Side-chain changes in a minibinder against a Tha p 1-like allergen

A leucine on one of the target's helices lay at the heart of this site, a hydrophobic spot with arginines, lysines and a few acidic residues around it. The target was the Tha p 1-like allergen from Ditrysia, and the binder was a helical miniprotein of 84 residues. Every structure and every effect on binding described here was computed by a predictive model, and none was measured.

Target sequence: MNLILFTVVATIGYATAQSEQYTDRYDSLRIDDVLANKRLTAAYIKCMLEKGKCTAEGRELKSHITEALQNGCSKCTQKQLAGVKKVIKHLINKENAYWVELTDMYDPKKEYRHKYERELKSL

Starting binder: MSALERAAKAFGFESEQEFYEFLEIFEFADGEPTEEDMNAITEEDIDDAVKAIDAVKPVSLSPAEVKDILKAALEEFLERKRNQ

Structure prediction before any mutation:
């Protein structure tokens, strides 16, 4: 029992360390300032919709948003999830046409779209 | 050293190519530029690009230093695009 528990804990730690390699570029991105910049926001949304090229930061953001829409961000760190929710909240409330396009592409069965709308839509 | 390479280093991009790709994506996010856009860089274009760079790559340079470096880089960027 105890040996199996120690092995599982060690494996979980190793997997967490591997995922840090993909968050370095995303961690430098000031999400609030990006969302305040319409041109940057459009560039990243077009990257996510595969209608434009992606920067390194844009590719990282795309992967997290895609996971949020396909599996609820089940593998996101707390920092990644907070950033994802800021982006989704902005899309729902300020760029709803893009939100519809993204969810049609990545969540066509609407398994997560309505969850995010209930949680993040501003009245 | 080119103006684009100086800007890439000053702003913390890994390479001139990474910074060039950022400018290409940022400047053309709203569609293809007109001939007039390619021939003119306004103060508003520079200020907008300064804000975009700061959102993506926080820099410790003064606003004036950032604007000077970026203006030279944008002029070189647009010249390269005109020659494509």
């Amino acid at each position: 029992m105890n040996l199996i528990l120690f092995t599982v804990v060690a494996t979980i730690g190793y997997a967490t360390a591997q995922s840090e390699q993909y968050t370095d570029r995303y961690d430098s991105l000031r999400i609030d300032d990006v969302l305040a910049n319409k041109r940057l926001t459009a560039a990243y949304i077009k990257c996510m919709l595969e209608k434009g090229k992606c920067t390194a930061e844009g590719r990282e953001l795309k992967s997290h948003i895609t996971e949020a829409l396909q599996n609820g961000c089940s593998k996101c760190t707390q920092k990644q999830l907070a950033g994802v929710k800021k982006v989704i909240k902005h899309l729902i409330n300020k760029e709803n046409a893009y939100w519809v396009e993204l969810t049609d592409m990545y969540d066509p069965k609407k398994e997560y779209r309505h969850k995010y709308e209930r949680e993040l839509k501003s009245l | 050293m080119s103006a684009l390479e100086r800007a890439a280093k000053a702003f913390g991009f890994e390479s001139e190519q990474e910074f060039y790709e950022f400018l290409e994506i940022f400047e053309f996010a709203d569609g293809e530029p007109t001939e007039e856009d390619m021939n003119a860089i306004t103060e508003e274009d520079i200020d907008d690009a300064v804000k975009a760079i700061d959102a993506v790559k926080p820099v410790s340079l003064s606003p004036a230093e950032v604007k000077d470096i970026l203006k030279a880089a944008l002029e070189e960027f647009l010249e390269r695009k005109r020659n494509q």

In the starting model, target L40 was covered by binder F22 and F26 from helix 2 and binder A52 and V56 from helix 4. Salt bridges lined the edges, with binder E14, E24, E27, D54 and K57 paired with target R25, K53, R39, R30 and E57, respectively. Each variant was made from the best design so far, called the parent, and compared with it.

In the F22D/A52Q variant, predicted recognition of the target was poorer than in the parent. Binder F22 and A52 had both rested against target L40, and the variant could not be placed reliably enough to read new contacts. A carboxylate and an amide are probably poor neighbours for a leucine, though the cost could not be divided between the two changes.

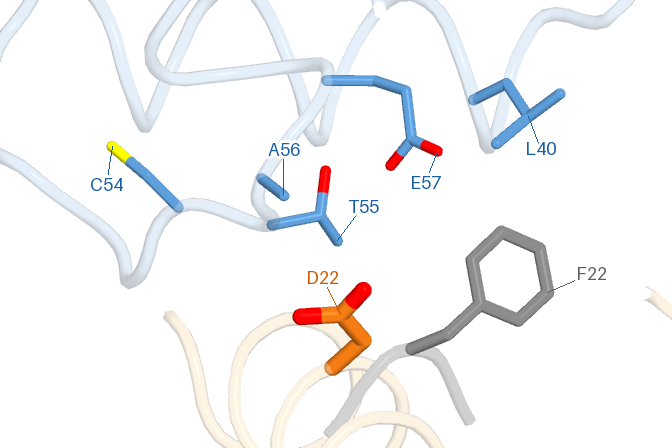
F22D laid onto the parent's pose, with the old side chain in gray, the new one in orange, and target L40, C54, T55, A56 and E57 in blue. Dashes in these pictures mark polar contacts in a single prediction; the text counts only contacts that most of the models share.

Set against the parent, F26A came out far worse in the prediction. The phenylalanine on binder helix 2 had lain against target R39 and L40, and without it no dependable complex emerged. An aromatic ring can cover both a leucine and the aliphatic stem of an arginine, and a methyl group presumably left that surface bare.

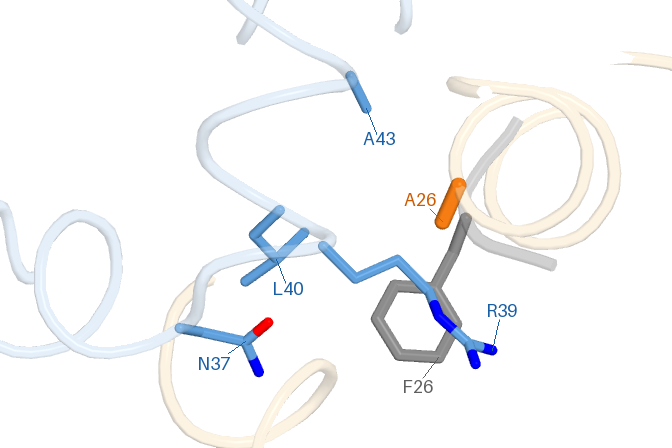
F26A laid onto the parent's pose, near target N37, R39, L40 and A43.

The E24D/I25A variant looked like an improvement in predicted binding. On binder helix 2, the shorter D24 kept the salt bridge to target K53 and now also packed against it. Binder I25 had pressed on target A43, K53, C54 and T55, whereas A25 only grazed A43, K53 and T55. Elsewhere, binder E21 gained a salt bridge to target R59, and binder K81 came near the like charge of target K53. Smaller side chains may have let the helix settle more comfortably against this target loop, but neither change was tested alone. Both were carried forward in the new parent.

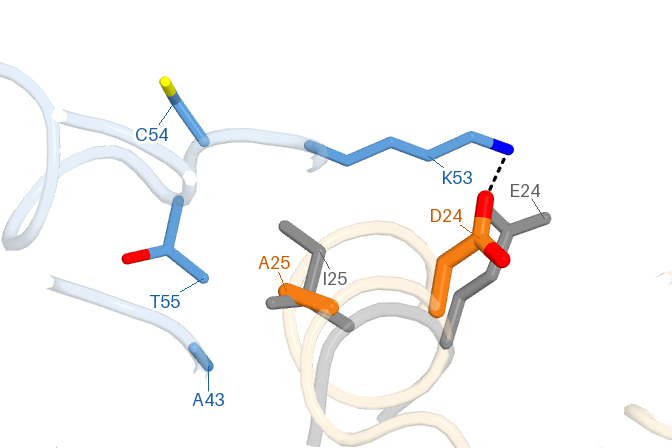
E24D and I25A beside target A43, K53, C54 and T55.

Following A25Q, the target was expected to be bound far less well than by the parent. Binder A25 had made only light contact with target A43, K53 and T55, and the glutamine variant had no trustworthy placement. Light contact need not mean spare room, and a long polar side chain may have crowded the loop or buried its amide without a partner.

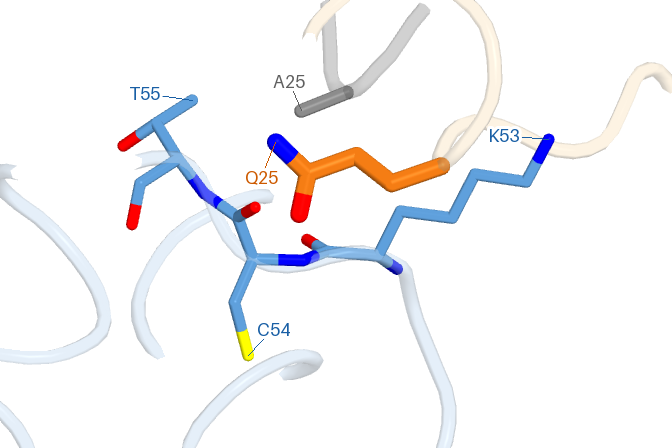
A25Q laid onto the parent's pose, facing target K53, C54 and T55.

With F28Y applied, modelled binding was greatly reduced. Binder F28, in the loop after helix 2, had only brushed target R39, and the tyrosine variant gave no reliable arrangement. That slight contact did not explain why one added hydroxyl cost so much.

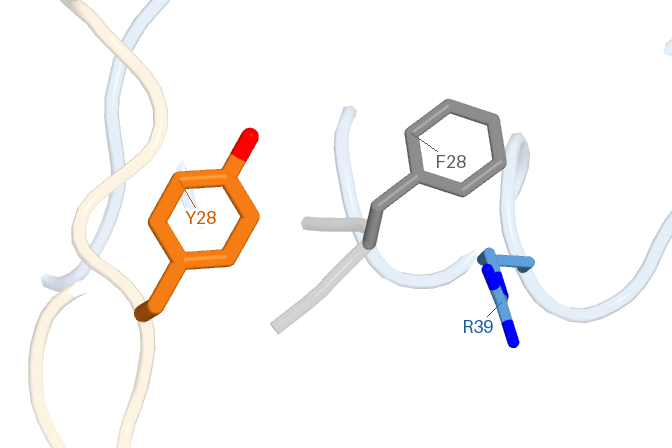
F28Y laid onto the parent's pose, next to target R39.

In the E14K/K71R variant, computed recognition was far poorer than in the parent. Binder E14, in a loop, was by then only in glancing contact with target R25, and binder K71 on helix 5 had no consistent partner on the target. The variant's position was uncertain. A lysine near target R25 could have been repelled, which seems likelier than harm from the conservative K71R, but the two changes were not separated.

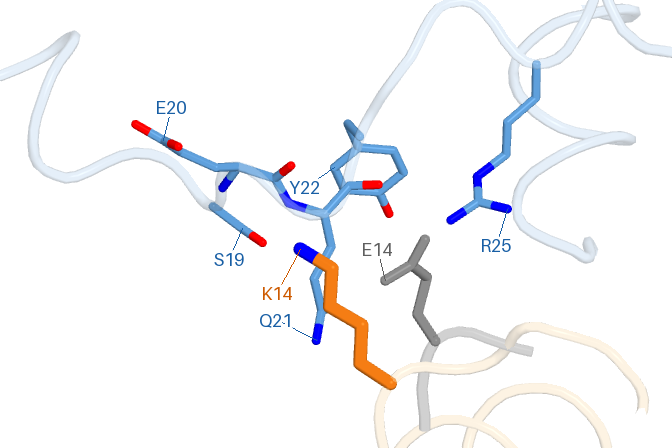
E14K laid onto the parent's pose, with target S19, E20, Q21, Y22 and R25.

Compared with the parent, E18K was predicted to bind far worse. Binder E18 on helix 2 had formed a salt bridge with target R25 while lying close to the like charge of target E57. A lysine might in principle have paired with that glutamate, but no convincing complex formed. Turning the attraction to target R25 into repulsion probably outweighed any such gain.

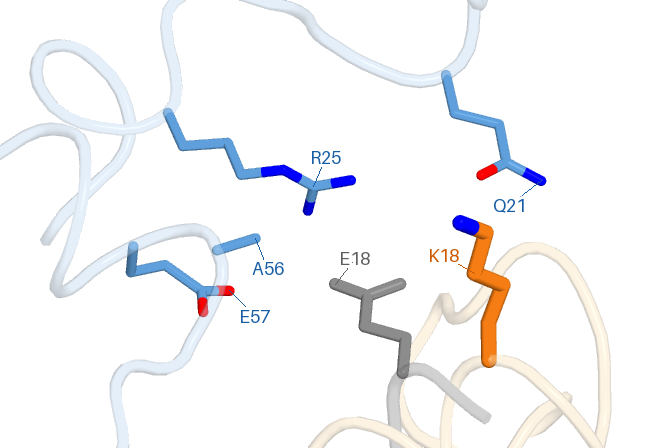
E18K laid onto the parent's pose, among target Q21, R25, A56 and E57.

Frankly, F26R looked like a long step backward in the model. The binder ring that had covered target R39 and L40 was gone, and no clear binding mode remained. Arginine has plenty of bulk, but it would have brought a positive charge to a leucine and another arginine, which suggested that size alone could not satisfy this position.

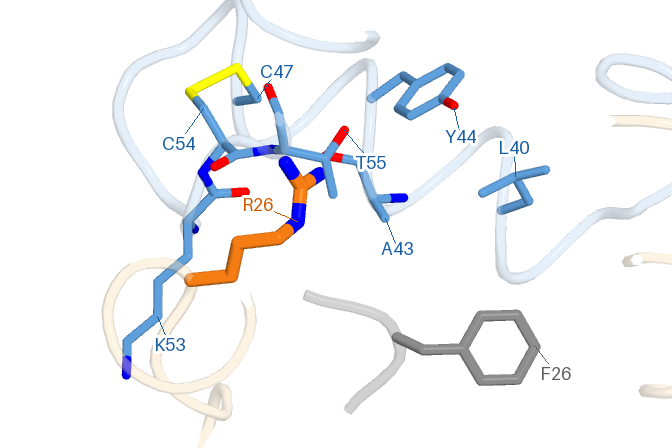
F26R laid onto the parent's pose, with target L40, A43, Y44 and K53 among the residues drawn.

After A52G, the target was predicted to be held far more weakly than by the parent. The methyl group of binder A52 had sat against target L40, and the glycine variant could not be positioned with confidence. Glycine removes that small hydrophobic contact and also tends to loosen a helix, so either effect could have been responsible.

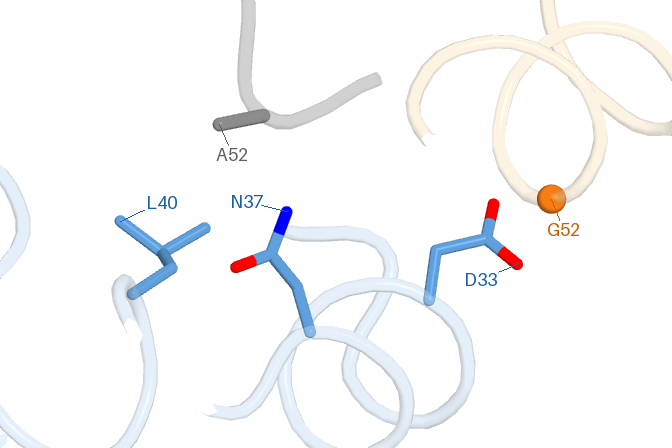
A52G laid onto the parent's pose, opposite target D33, N37 and L40.

With E27F in place, predicted binding was greatly enhanced. In the parent, E27 at the end of binder helix 2 had been paired with target K46. F27 gave up that salt bridge and made a backbone hydrogen bond to target R39. Further backbone hydrogen bonds linked binder F26 to target R39 and binder F28 to target K53, and binder E18 came to rest on target A56. Since the gains were mostly through the backbone, the phenylalanine may have acted by reseating the helix end and the following loop. This variant became the parent.

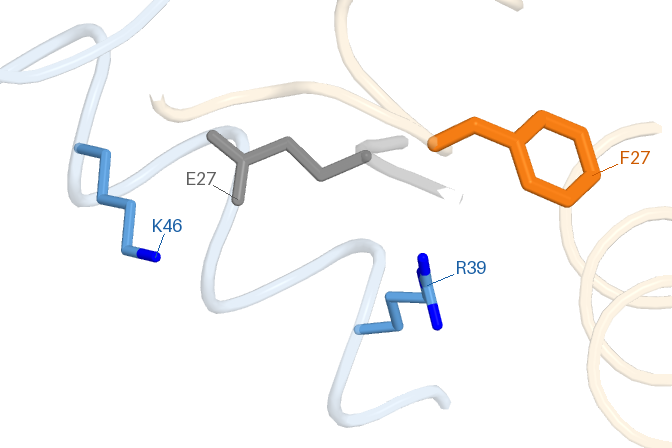
E27F with target R39 and K46.

In the K51Y variant, modelled recognition fell below that of the new parent. Binder K51 on helix 4 had just reached target N37, whereas the tyrosine found no lasting contact. Binder P58 gained packing against target S28, but the backbone hydrogen bond between binder F27 and target R39 disappeared. The binder may have shifted a little, making a poor trade between the two ends of the interface.

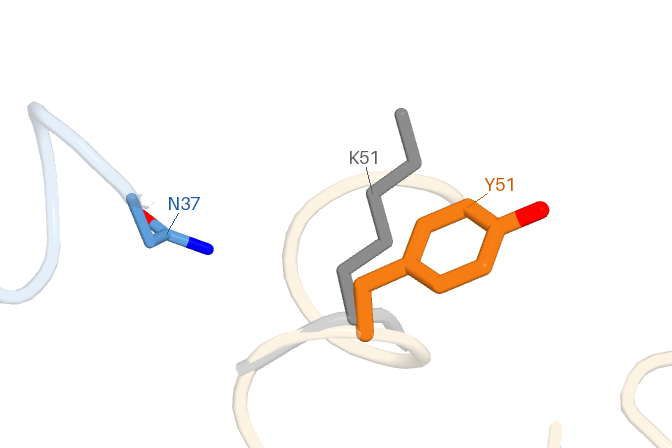
K51Y near target N37.

Relative to the parent, E21D/F26D was computed to be far worse. Binder E21 had bridged to target R59, while binder F26 had packed against target R39 and L40 and made a backbone hydrogen bond to that arginine. The variant gave no reliable contacts to compare. Losing the ring was a plausible cause, given the earlier changes at that position, though the shorter D21 may also have fallen short of its partner.

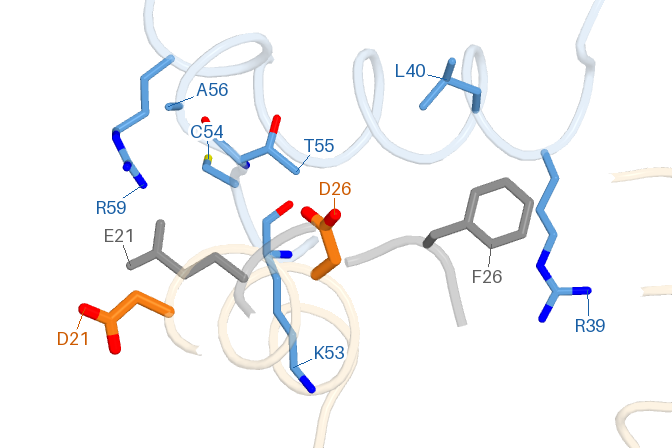
E21D and F26D laid onto the parent's pose, with target residues including R39, L40, T55 and R59.

F26Q/F27M looked like a large step backward for predicted binding. Both binder phenylalanines had made backbone hydrogen bonds to target R39, with F26 also covering target L40, and the model found no secure placement for the variant. Glutamine and methionine retain the same backbone groups, so the rings probably mattered for packing or for positioning that backbone. The effect of F27M itself remained unknown.

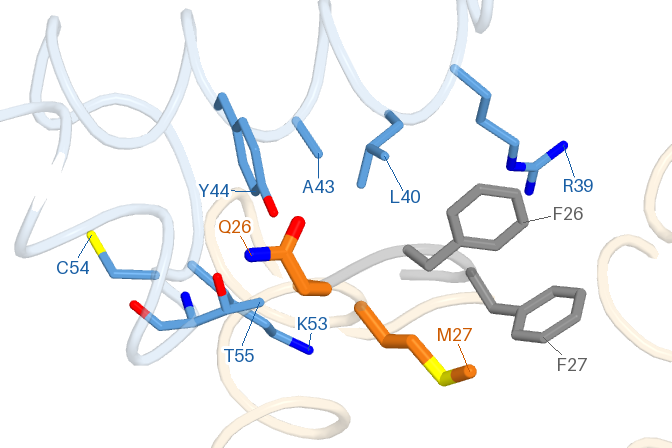
F26Q and F27M laid onto the parent's pose, with target residues including R39, L40, A43 and Y44.

Following A55S, the target was expected to be bound about as well as by the parent. On binder helix 4, serine kept the alanine's packing against target D33 and V34, although the main-chain hydrogen bond with target R30 was no longer seen. A small hydroxyl seemed acceptable at this partly polar edge. It brought no advantage, and the parent kept A55.

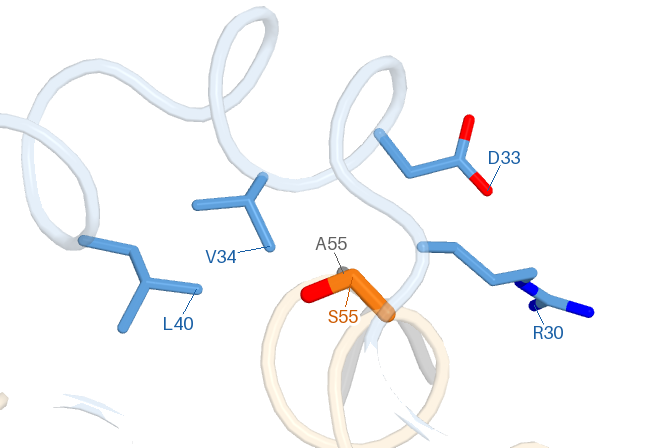
A55S beside target R30, D33, V34 and L40.

With D30Y/A52R applied, computed binding dropped sharply. Binder D30, in the loop after helix 2, had formed a salt bridge with target K46, and binder A52 had touched target L40. No credible complex was obtained for the variant. It lost a charge pair and put a long cationic side chain where a methyl had fitted, and either or both could have done the damage.

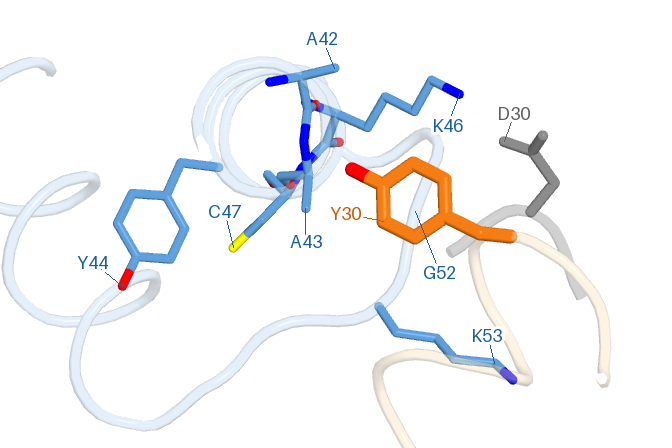
D30Y laid onto the parent's pose, with target A43, K46, G52 and K53 among the residues drawn.

Against the parent, D24Q came out worse in predicted binding. Binder Q24 still lay against target K53 but could not form the aspartate's salt bridge. That lysine also lost its packing with binder A25 and its hydrogen bonds to the backbone of binder F28 and G31. The negative charge had probably held it where these other groups could reach it.

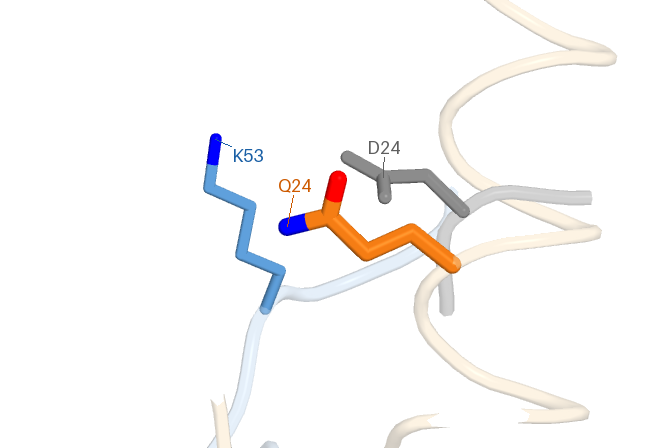
D24Q next to target K53.

The best design overall was the E24D/I25A/E27F variant, which was predicted to bind far better than the starting design.

Final binder: MSALERAAKAFGFESEQEFYEFLDAFFFADGEPTEEDMNAITEEDIDDAVKAIDAVKPVSLSPAEVKDILKAALEEFLERKRNQ

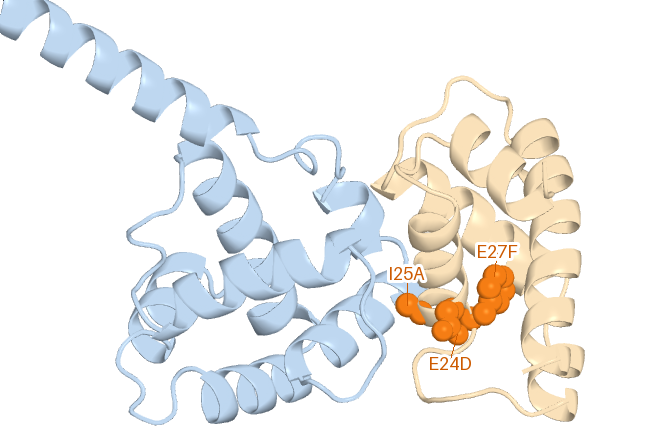
The whole final complex, with the target in pale blue, the binder in pale orange, and the side chains changed by E24D/I25A/E27F as orange spheres.

The predictions favored a binder that covered target L40 with nonpolar side chains, namely an aromatic ring at binder position 26 and an alanine at 52. Every variant that replaced either fared worse. Binder F22 and V56 extended the packing, in the final model against target T55 and against target L29 and E57, respectively. Binder position 55 accepted either alanine or serine against target D33 and V34.

Around target K53, the predictions favored a short acid at binder position 24 together with a small residue at 25, and a following loop that offered its backbone to the lysine. Phenylalanine was preferred to glutamate at binder position 27, beside target R39, and to tyrosine at 28. The largely basic rim was matched by acids, with binder E21, D30, E32, D45 and D54 paired with target R59, K46, K53, R39 and R30, although none of these pairs was tested in isolation. The changes to avoid, as far as the model could tell, were polar or undersized residues over target L40, a long polar side chain at binder position 25, loss of the charge at 24, tyrosine at 51, and lysine facing target R25.